The target is an EthD family reductase from Polyangium.

Target sequence: MYRVTILYPHAEGKRFDLDYYVQKHVPMVRALLGPFGLRSAEVAEGLPRNGAPPPFVVIASMTFDSLEDFQRGMAQHGRQINEDLPSYTDMKPTFQVSRIL

Starting nanobody (VHH), numbered sequentially along the chain: QVQLQESGGGLVQPGGSLRLSCAASGFTFSDYNMSWVRQAPGEGREWVSFITADGRKKYYADSVKGRFTIARDNVKNTLYLLMDSLKSDDTAVYYCAKYADLGEPNFLPYWGQGTQVTVSS

This is the structural model for those sequences.
């Protein structure tokens, strides 16, 4: 199985609308990529540390049986998914694809 | 710079056949999985077919399975879609899509300009 991890780094002056992300964006992604082998999608909110902001305000992950499944889904729906980004954040996410051992 | 040039579209009657080609340049073609996608007027994008970089695995949308064949020539850097038994529902602009590297943001494929296929009596 493979994991796609999306990391939203904390940056001064940047906004993340967590309510929209959890209530609108992630449900849309689940609906669009579910037919393309999406097995799970999880969202974690970063916790403050000693009053300082976390390194990442949000970490999200998706799990697929294969990278081909993810790629096919993004070929069909990737534009719609990415065009929704400004609706919840002006941050620049970082991505990582990993094999689950 | 990634360049994808689709060709081979046209007007054809139902039951007819077409062969689409996609000439690829600006990247190492044999390293990348490729797809055909299509978009009909007023509709969303539909994934049509997928082929692995080495050509060993091929996948088809249910709507085209048994009628369409994807192929690639890694010497000529060309992707093909052989379309048989065409129906009016196959009318669309067909795009060749190169998948991004795993580290690229947003995971969006690169698209060509597309080639129009029109199936009409």
């Amino acid at each position: 199985m493979y994991r796609v991890t999306i990391l939203y780094p904390h940056a001064e002056g940047k906004r993340f609308d967590l309510d929209y992300y959890v209530q609108k964006h992630v449900p849309m992604v689940r609906a669009l990529l579910g037919p393309f082998g999406l097995r799970s999608a999880e969202v974690a909110e970063g916790l403050p540390r000693n009053g300082a902001p976390p390194p990442f305000v949000v970490i999200a992950s998706m799990t697929f049986d294969s990278l081909e499944d993810f790629q096919r889904g993004m070929a069909q729906h990737g534009r719609q998914i990415n065009e929704d980004l400004p609706s919840y954040t002006d941050m620049k996410p970082t991505f990582q694809v990993s094999r689950i051992l | 710079q990634v360049q994808l040039q689709e060709s081979g579209g046209g007007l054809v009657q139902p039951g007819g056949s077409l062969r689409l080609s996609c000439a690829a340049s600006g990247f190492t073609f044999s390293d990348y999985n490729m797809s055909w996608v299509r978009q009909a007027p007023g509709e969303g994008r539909e994934w049509v077919s997928f082929i692995t970089a080495d050509g060993r695995k091929k996948y088809y949308a249910d709507s085209v399975k048994g009628r369409f064949t994807i192929a690639r020539d890694n010497v000529k850097n060309t992707l093909y879609l052989l379309m048989d038994s065409l129906k009016s529902d196959d009318t669309a602009v067909y795009y060749c899509a190169k998948y991004a590297d795993l580290g690229e943001p947003n995971f969006l494929p690169y698209w060509g300009q597309g080639t129009q296929v029109t199936v009409s009596s």

All structures and effects described here come from computational prediction, and real binding may differ.

Round 1 applies F50D/N106E to the starting nanobody, and predicted binding is greatly reduced. Originally, binder F50 in CDR2 rests against target E68 and R72, while binder N106 in CDR3 contacts target N82 and forms a backbone hydrogen bond with it. The variant has no reliable placement. Trading an aromatic ring for a negative charge near target E68 may be unfavorable, but either replacement could be responsible.

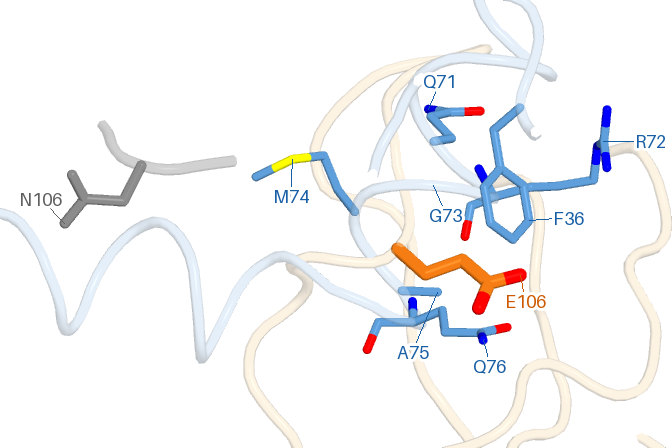
N106E, with the variant laid onto the earlier design's pose, showing the old side chain in gray, the new one in orange, and target F36 and Q71 through Q76 in blue. Each close-up shows one of several predicted models, with close polar atoms joined by dashes; a bond that most other predictions lack is treated as absent in the text.

Round 2 tries L108K, which is predicted to be harmful. Binder L108 in CDR3 lies against target G78, and with lysine there the binding mode becomes uncertain. Leucine plausibly covers the helix surface that glycine leaves open, whereas lysine brings a positive charge near target R79.

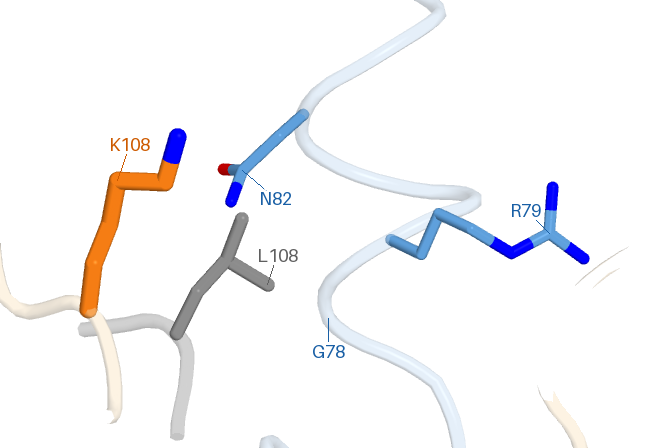
L108K beside target G78, R79 and N82.

With Y99M/F107Y in round 3, predicted binding is improved. Binder M99 keeps the tyrosine's contacts with target Q71 and A75. Binder Y107 stays against target F70, F95 and V97, leaving V4 and reaching Q96. Elsewhere, binder A100 gains a backbone hydrogen bond to target Q71, and binder W111 now hydrogen bonds to the backbone of target A75 and leans on R79. Flexible methionine may let the nanobody settle closer to the helix, though neither replacement is tested alone. This variant becomes the working design.

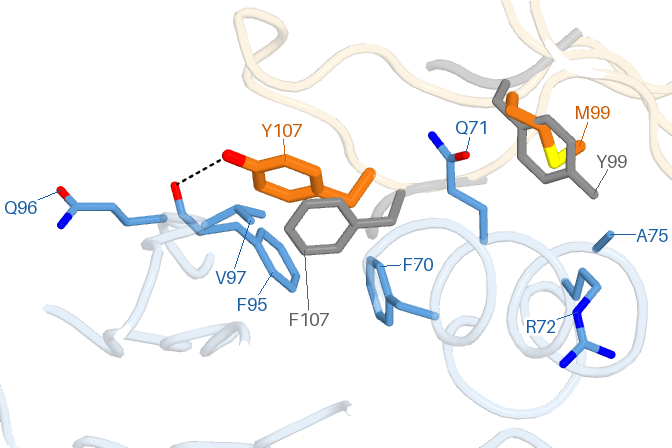
Y99M/F107Y among target F70, Q71, A75, F95, Q96 and V97.

Round 4 introduces F50G/Y107L and reduces predicted binding. Binder F50 lies across target E68, Q71 and R72, but glycine holds no lasting contact, and binder W47 also loses its packing against target Q76. Binder L107 retains target F70 and F95 while giving up Q96 and V97. Both replacements remove contact surface, and this round alone cannot separate them.

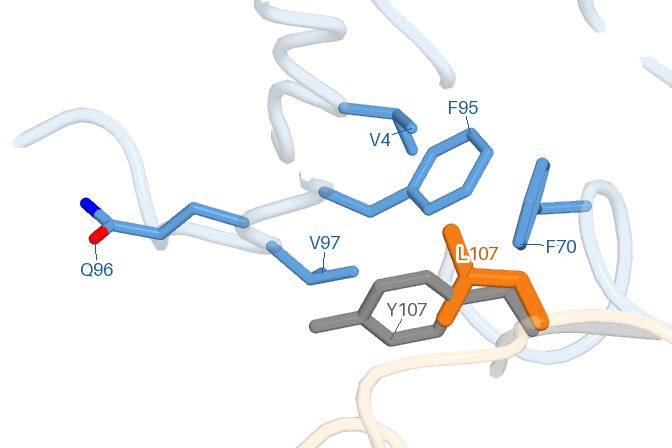
Y107L with target V4, F70, F95, Q96 and V97.

In round 5, N33G/L108V is predicted to be very harmful. In the working design, binder N33 in CDR1 hydrogen bonds to target Q71, and binder L108 covers target G78 and N82. The variant cannot be positioned with confidence. Glycine has no side chain to make that bond and valine has less reach than leucine, so both may contribute.

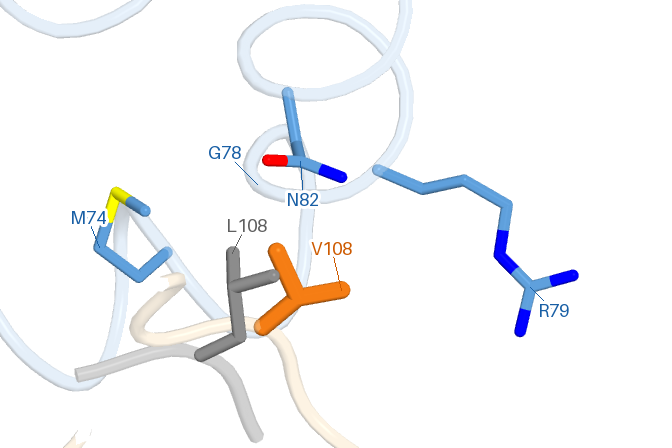
L108V near target M74, G78, R79 and N82.

Round 6 makes the adjacent replacements L108G/P109G, and predicted binding is sharply reduced. Binder G108 only grazes target M74, G78 and N82, and binder G109 loses the proline's contact with target M74. New packing by binder N33 and Y107 does not compensate, as Y107 also leaves target V97 and binder W111 loses its hydrogen bond. Besides removing nonpolar surface, consecutive glycines probably make CDR3 too flexible.

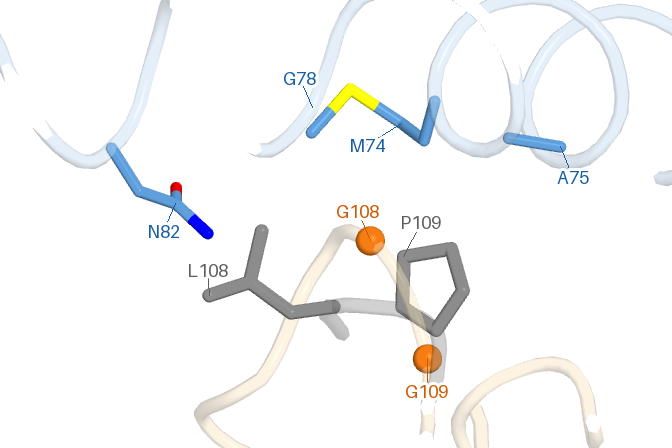
L108G/P109G alongside target M74, A75, G78 and N82.

F50W/T52I, in round 7, reduces predicted binding. Binder W50 still lies against target E68 and R72 and now hydrogen bonds to Q71. Binder I52 loses the threonine's faint contact with target E68, while binder K57 gains a salt bridge to that glutamate. These contacts look mostly favorable and do not explain the result.

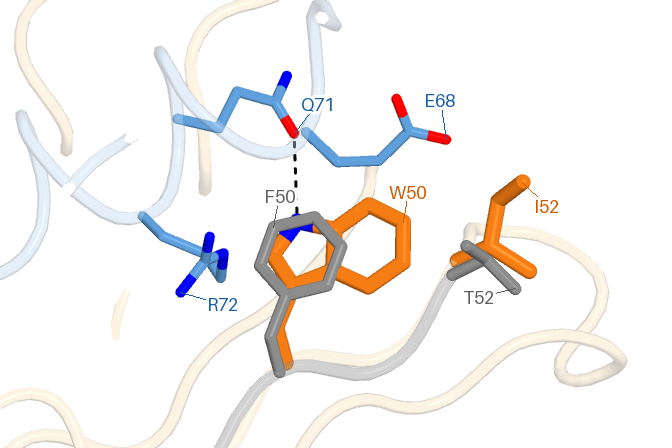
F50W/T52I with target E68, Q71 and R72.

Round 8 tests N33Q alone, and it is predicted to be strongly harmful. Binder N33 hydrogen bonds to target Q71, whereas the glutamine variant yields no dependable model of the complex. Glutamine carries the same amide on a chain one carbon longer, which suggests that this position needs exact reach as well as polarity.

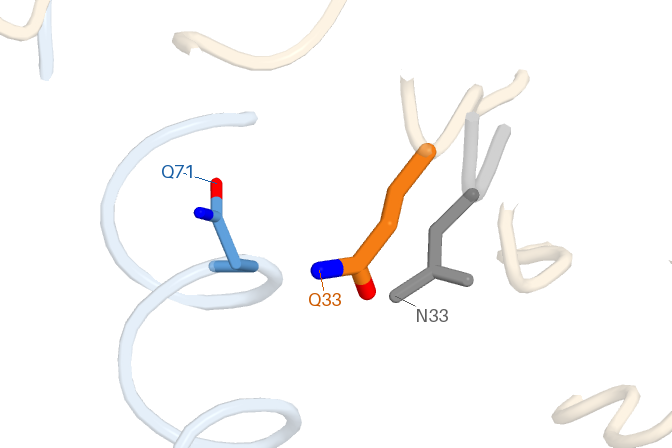
N33Q next to target Q71.

Round 9 takes Y107L by itself, and predicted binding is improved. Binder L107 keeps contact with target F70, F95 and V97 and drops the one with Q96. A compact side chain without a hydroxyl may suit this hydrophobic patch better. The variant differs from that of round 4 only in retaining binder F50, which points to F50G as the cause of the earlier loss. Y107L joins the working design.

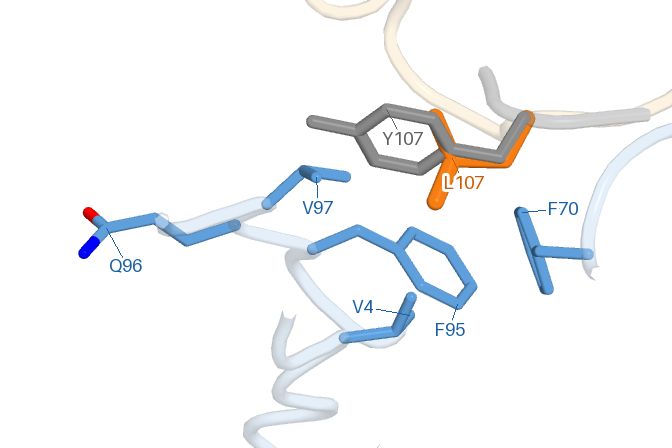
Y107L amid target V4, F70, F95, Q96 and V97.

The round 10 pair, K58I/L102W, is predicted to be helpful. In CDR3, binder W102 keeps the leucine's contacts with target L67 and V97 and extends to Q71. Binder position 58 makes no persistent target contact as either residue, but its neighbor K57 gains a salt bridge with target E68. The broader ring and the new charge pair are both plausible contributors, and the credit cannot be divided. Both replacements are carried forward.

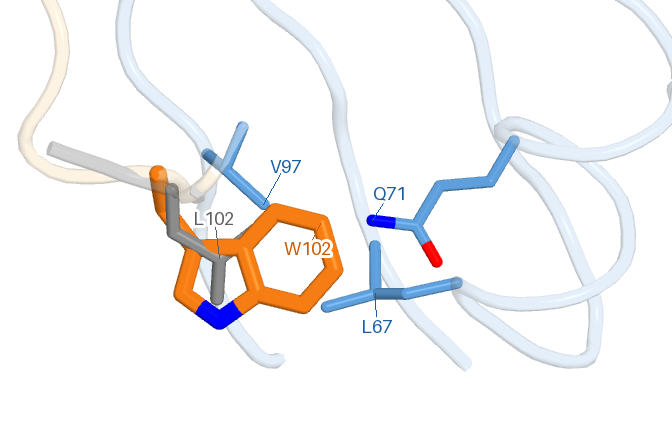
L102W with target L67, Q71 and V97.

Round 11 brings N33H/P105D, and predicted binding is reduced. Binder H33 merely brushes target E68 and Q71, without the asparagine's hydrogen bond. Binder D105 skims target F95, as the proline does, and also K92. Binder W102 gains target F70, but the salt bridge from binder K57 disappears and binder L107 leaves target V97. Losing the bond to target Q71 is a likely factor, consistent with the other replacements of binder N33, although removing the proline may also matter.

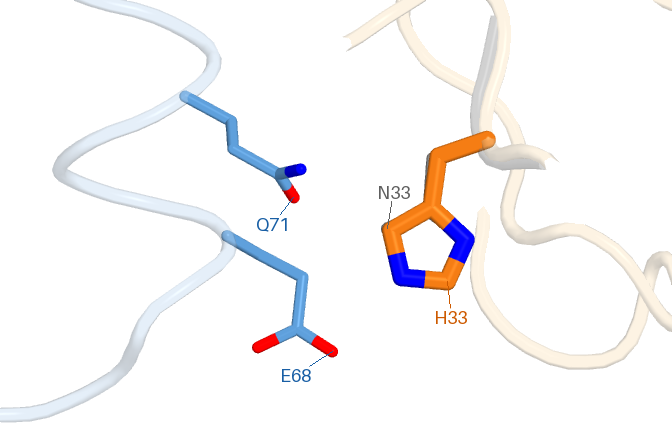
N33H beside target E68 and Q71.

W102Y in round 12 leaves predicted binding essentially unchanged. Binder Y102 lies against target L67 and V97 but lacks the tryptophan's contact with Q71. That contact therefore seems dispensable, at least with an aromatic ring in place. The working design keeps W102.

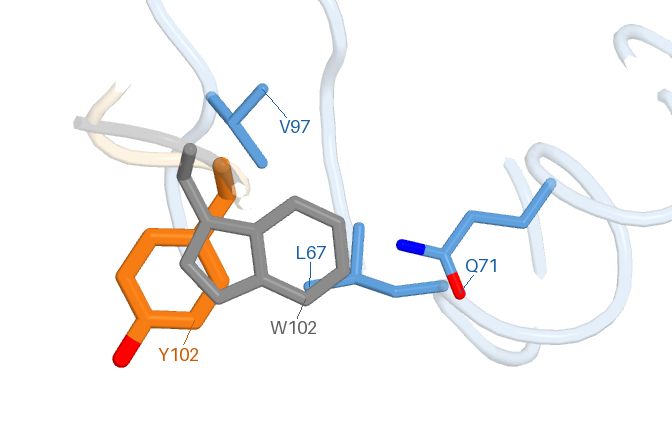
W102Y near target L67, Q71 and V97.

In round 13, T52S/P109N greatly reduces predicted binding. Binder S52 loses a marginal contact with target E68. Binder N109 exchanges the proline's packing against target M74 for a hydrogen bond to its backbone, and binder L108 comes away from target G78. The proline ring may hold the loop in a shape that the new bond cannot preserve, though T52S could share the cost.

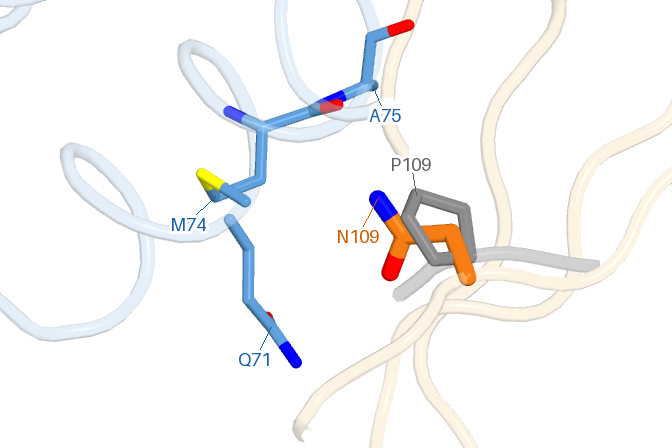
P109N with target Q71, M74 and A75.

Round 14 combines M99V/W102L, a pair predicted to be very harmful. Binder V99 still touches target Q71 but no longer reaches A75. Binder L102 keeps target L67 and V97 while losing Q71, and the backbone hydrogen bond between binder A100 and target Q71 goes too. Short, branched valine may bridge the helix less well than methionine, but its effect is mixed with the loss of the aromatic ring at position 102.

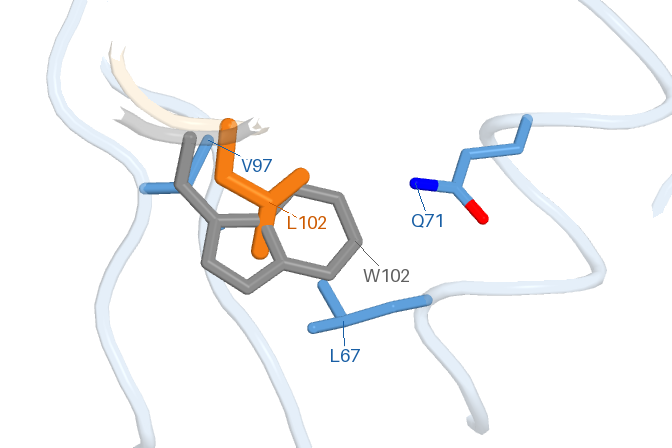
W102L alongside target L67, Q71 and V97.

Under L107F/L108G in round 15, predicted binding is much reduced. Binder F107 keeps target F70 and F95, leaves V97, and spreads onto V4, I6 and M74. Where binder L108 sits firmly on target G78 and N82, glycine has only glancing contact with target M74 and N82. Broader packing at position 107 does not ensure a gain, and the missing leucine at 108 is a plausible cause, as in round 6.

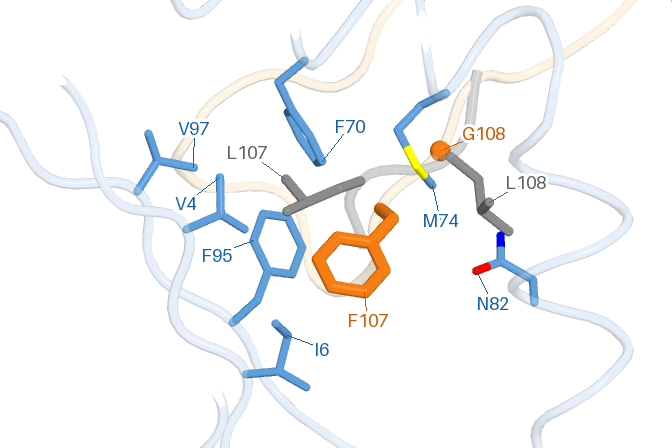
L107F/L108G among target V4, I6, F70, M74, N82, F95 and V97.

Round 16 tries S35W/Y59N, which is predicted to be severely harmful. Binder S35 is just within reach of target A75, and binder Y59 rests on target E68 and R72. No trustworthy arrangement emerges for the variant. Tryptophan may crowd the space by the helix, while asparagine would remove an aromatic surface from the long charged side chains.

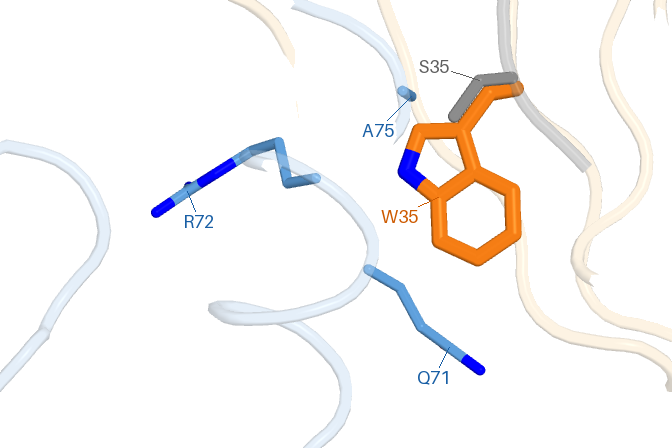
S35W near target Q71, R72 and A75.

With T52Y/P109I in round 17, predicted binding is greatly reduced. Binder T52 makes only light contact with target E68, and binder P109 sits against target M74. The variant's placement is too uncertain to read new contacts from. Added bulk at position 52, loss of the proline's backbone constraint, or both could account for this.

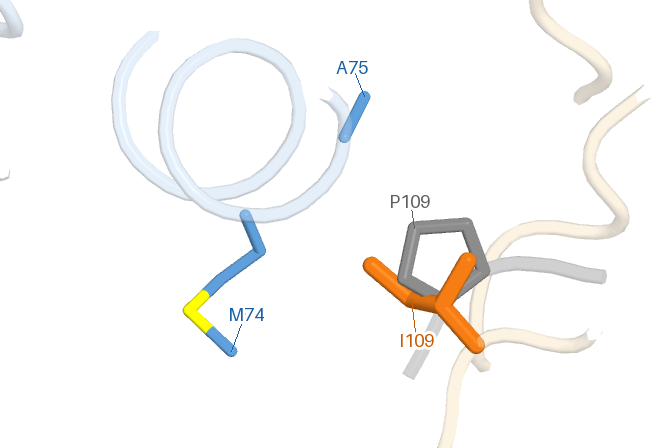
P109I beside target M74 and A75.

Round 18 introduces N106Y/L107V, and the pair is predicted to be harmful. Binder N106 only grazes target F95 in the working design, whereas tyrosine packs against target K92 and F95. Binder V107 holds target F70 and F95 but loses V97. Valine may be too short to fill the patch, although a cost from the tyrosine cannot be excluded.

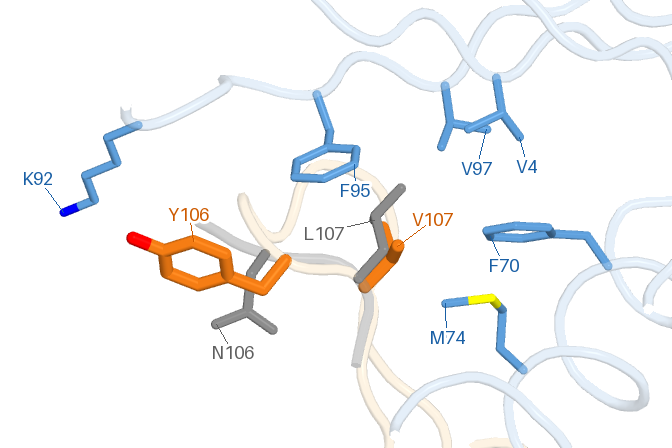
N106Y/L107V with target F70, K92, F95 and V97.

The best design overall is the working design from round 10, which carries K58I/Y99M/L102W/F107L relative to the start. Its predicted binding is greatly improved over the starting nanobody, and its interface is modelled with moderate confidence.

Final sequence: QVQLQESGGGLVQPGGSLRLSCAASGFTFSDYNMSWVRQAPGEGREWVSFITADGRKIYYADSVKGRFTIARDNVKNTLYLLMDSLKSDDTAVYYCAKMADWGEPNLLPYWGQGTQVTVSS

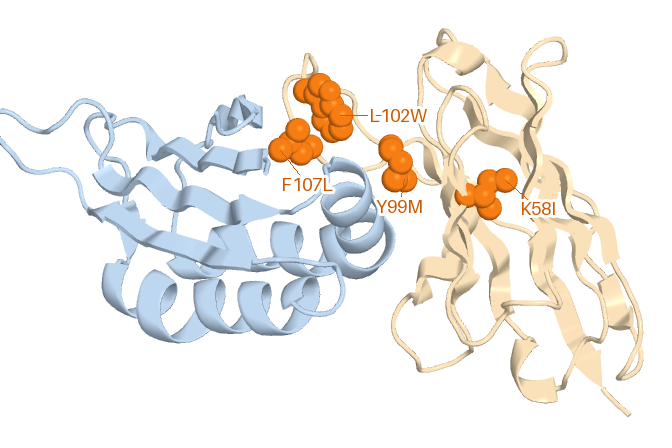
The whole final complex, with the target in pale blue, the binder in pale orange and the side chains of K58I/Y99M/L102W/F107L as orange spheres.

The predictions favor a binder that follows the target's helical surface from L67 to N82 and extends CDR3 onto the strand residues F95 and V97. At binder position 107, leucine suits the hydrophobic patch of target F70, F95 and V97 better than tyrosine does. At position 102, tryptophan and tyrosine serve about equally over target L67 and V97. The favored designs have a long side chain, methionine, at position 99 to span target Q71 and A75, leucine at 108 over target G78 and N82, and proline at 109 against target M74.

Outside CDR3, the predictions favor asparagine at binder position 33 for its hydrogen bond to target Q71, and the aromatic rings of binder F50 and Y59 across target E68 and R72. Binder K57 adds a salt bridge to target E68, though that bridge also appears in a variant with reduced predicted binding. The framework tryptophans, never varied, extend the modelled interface, with W47 on target F36, R72 and Q76 and W111 on target A75 and R79.

The clearest things to avoid in the binder are glutamine at 33, glycine at 50 and lysine at 108. Paired replacements also argue, less directly, against shortening positions 99 or 108, placing valine at 107, giving up P109, or adding bulk at 35 or 52. Extra contacts alone are a poor guide, since several variants gain packing or a hydrogen bond while their predicted binding is reduced.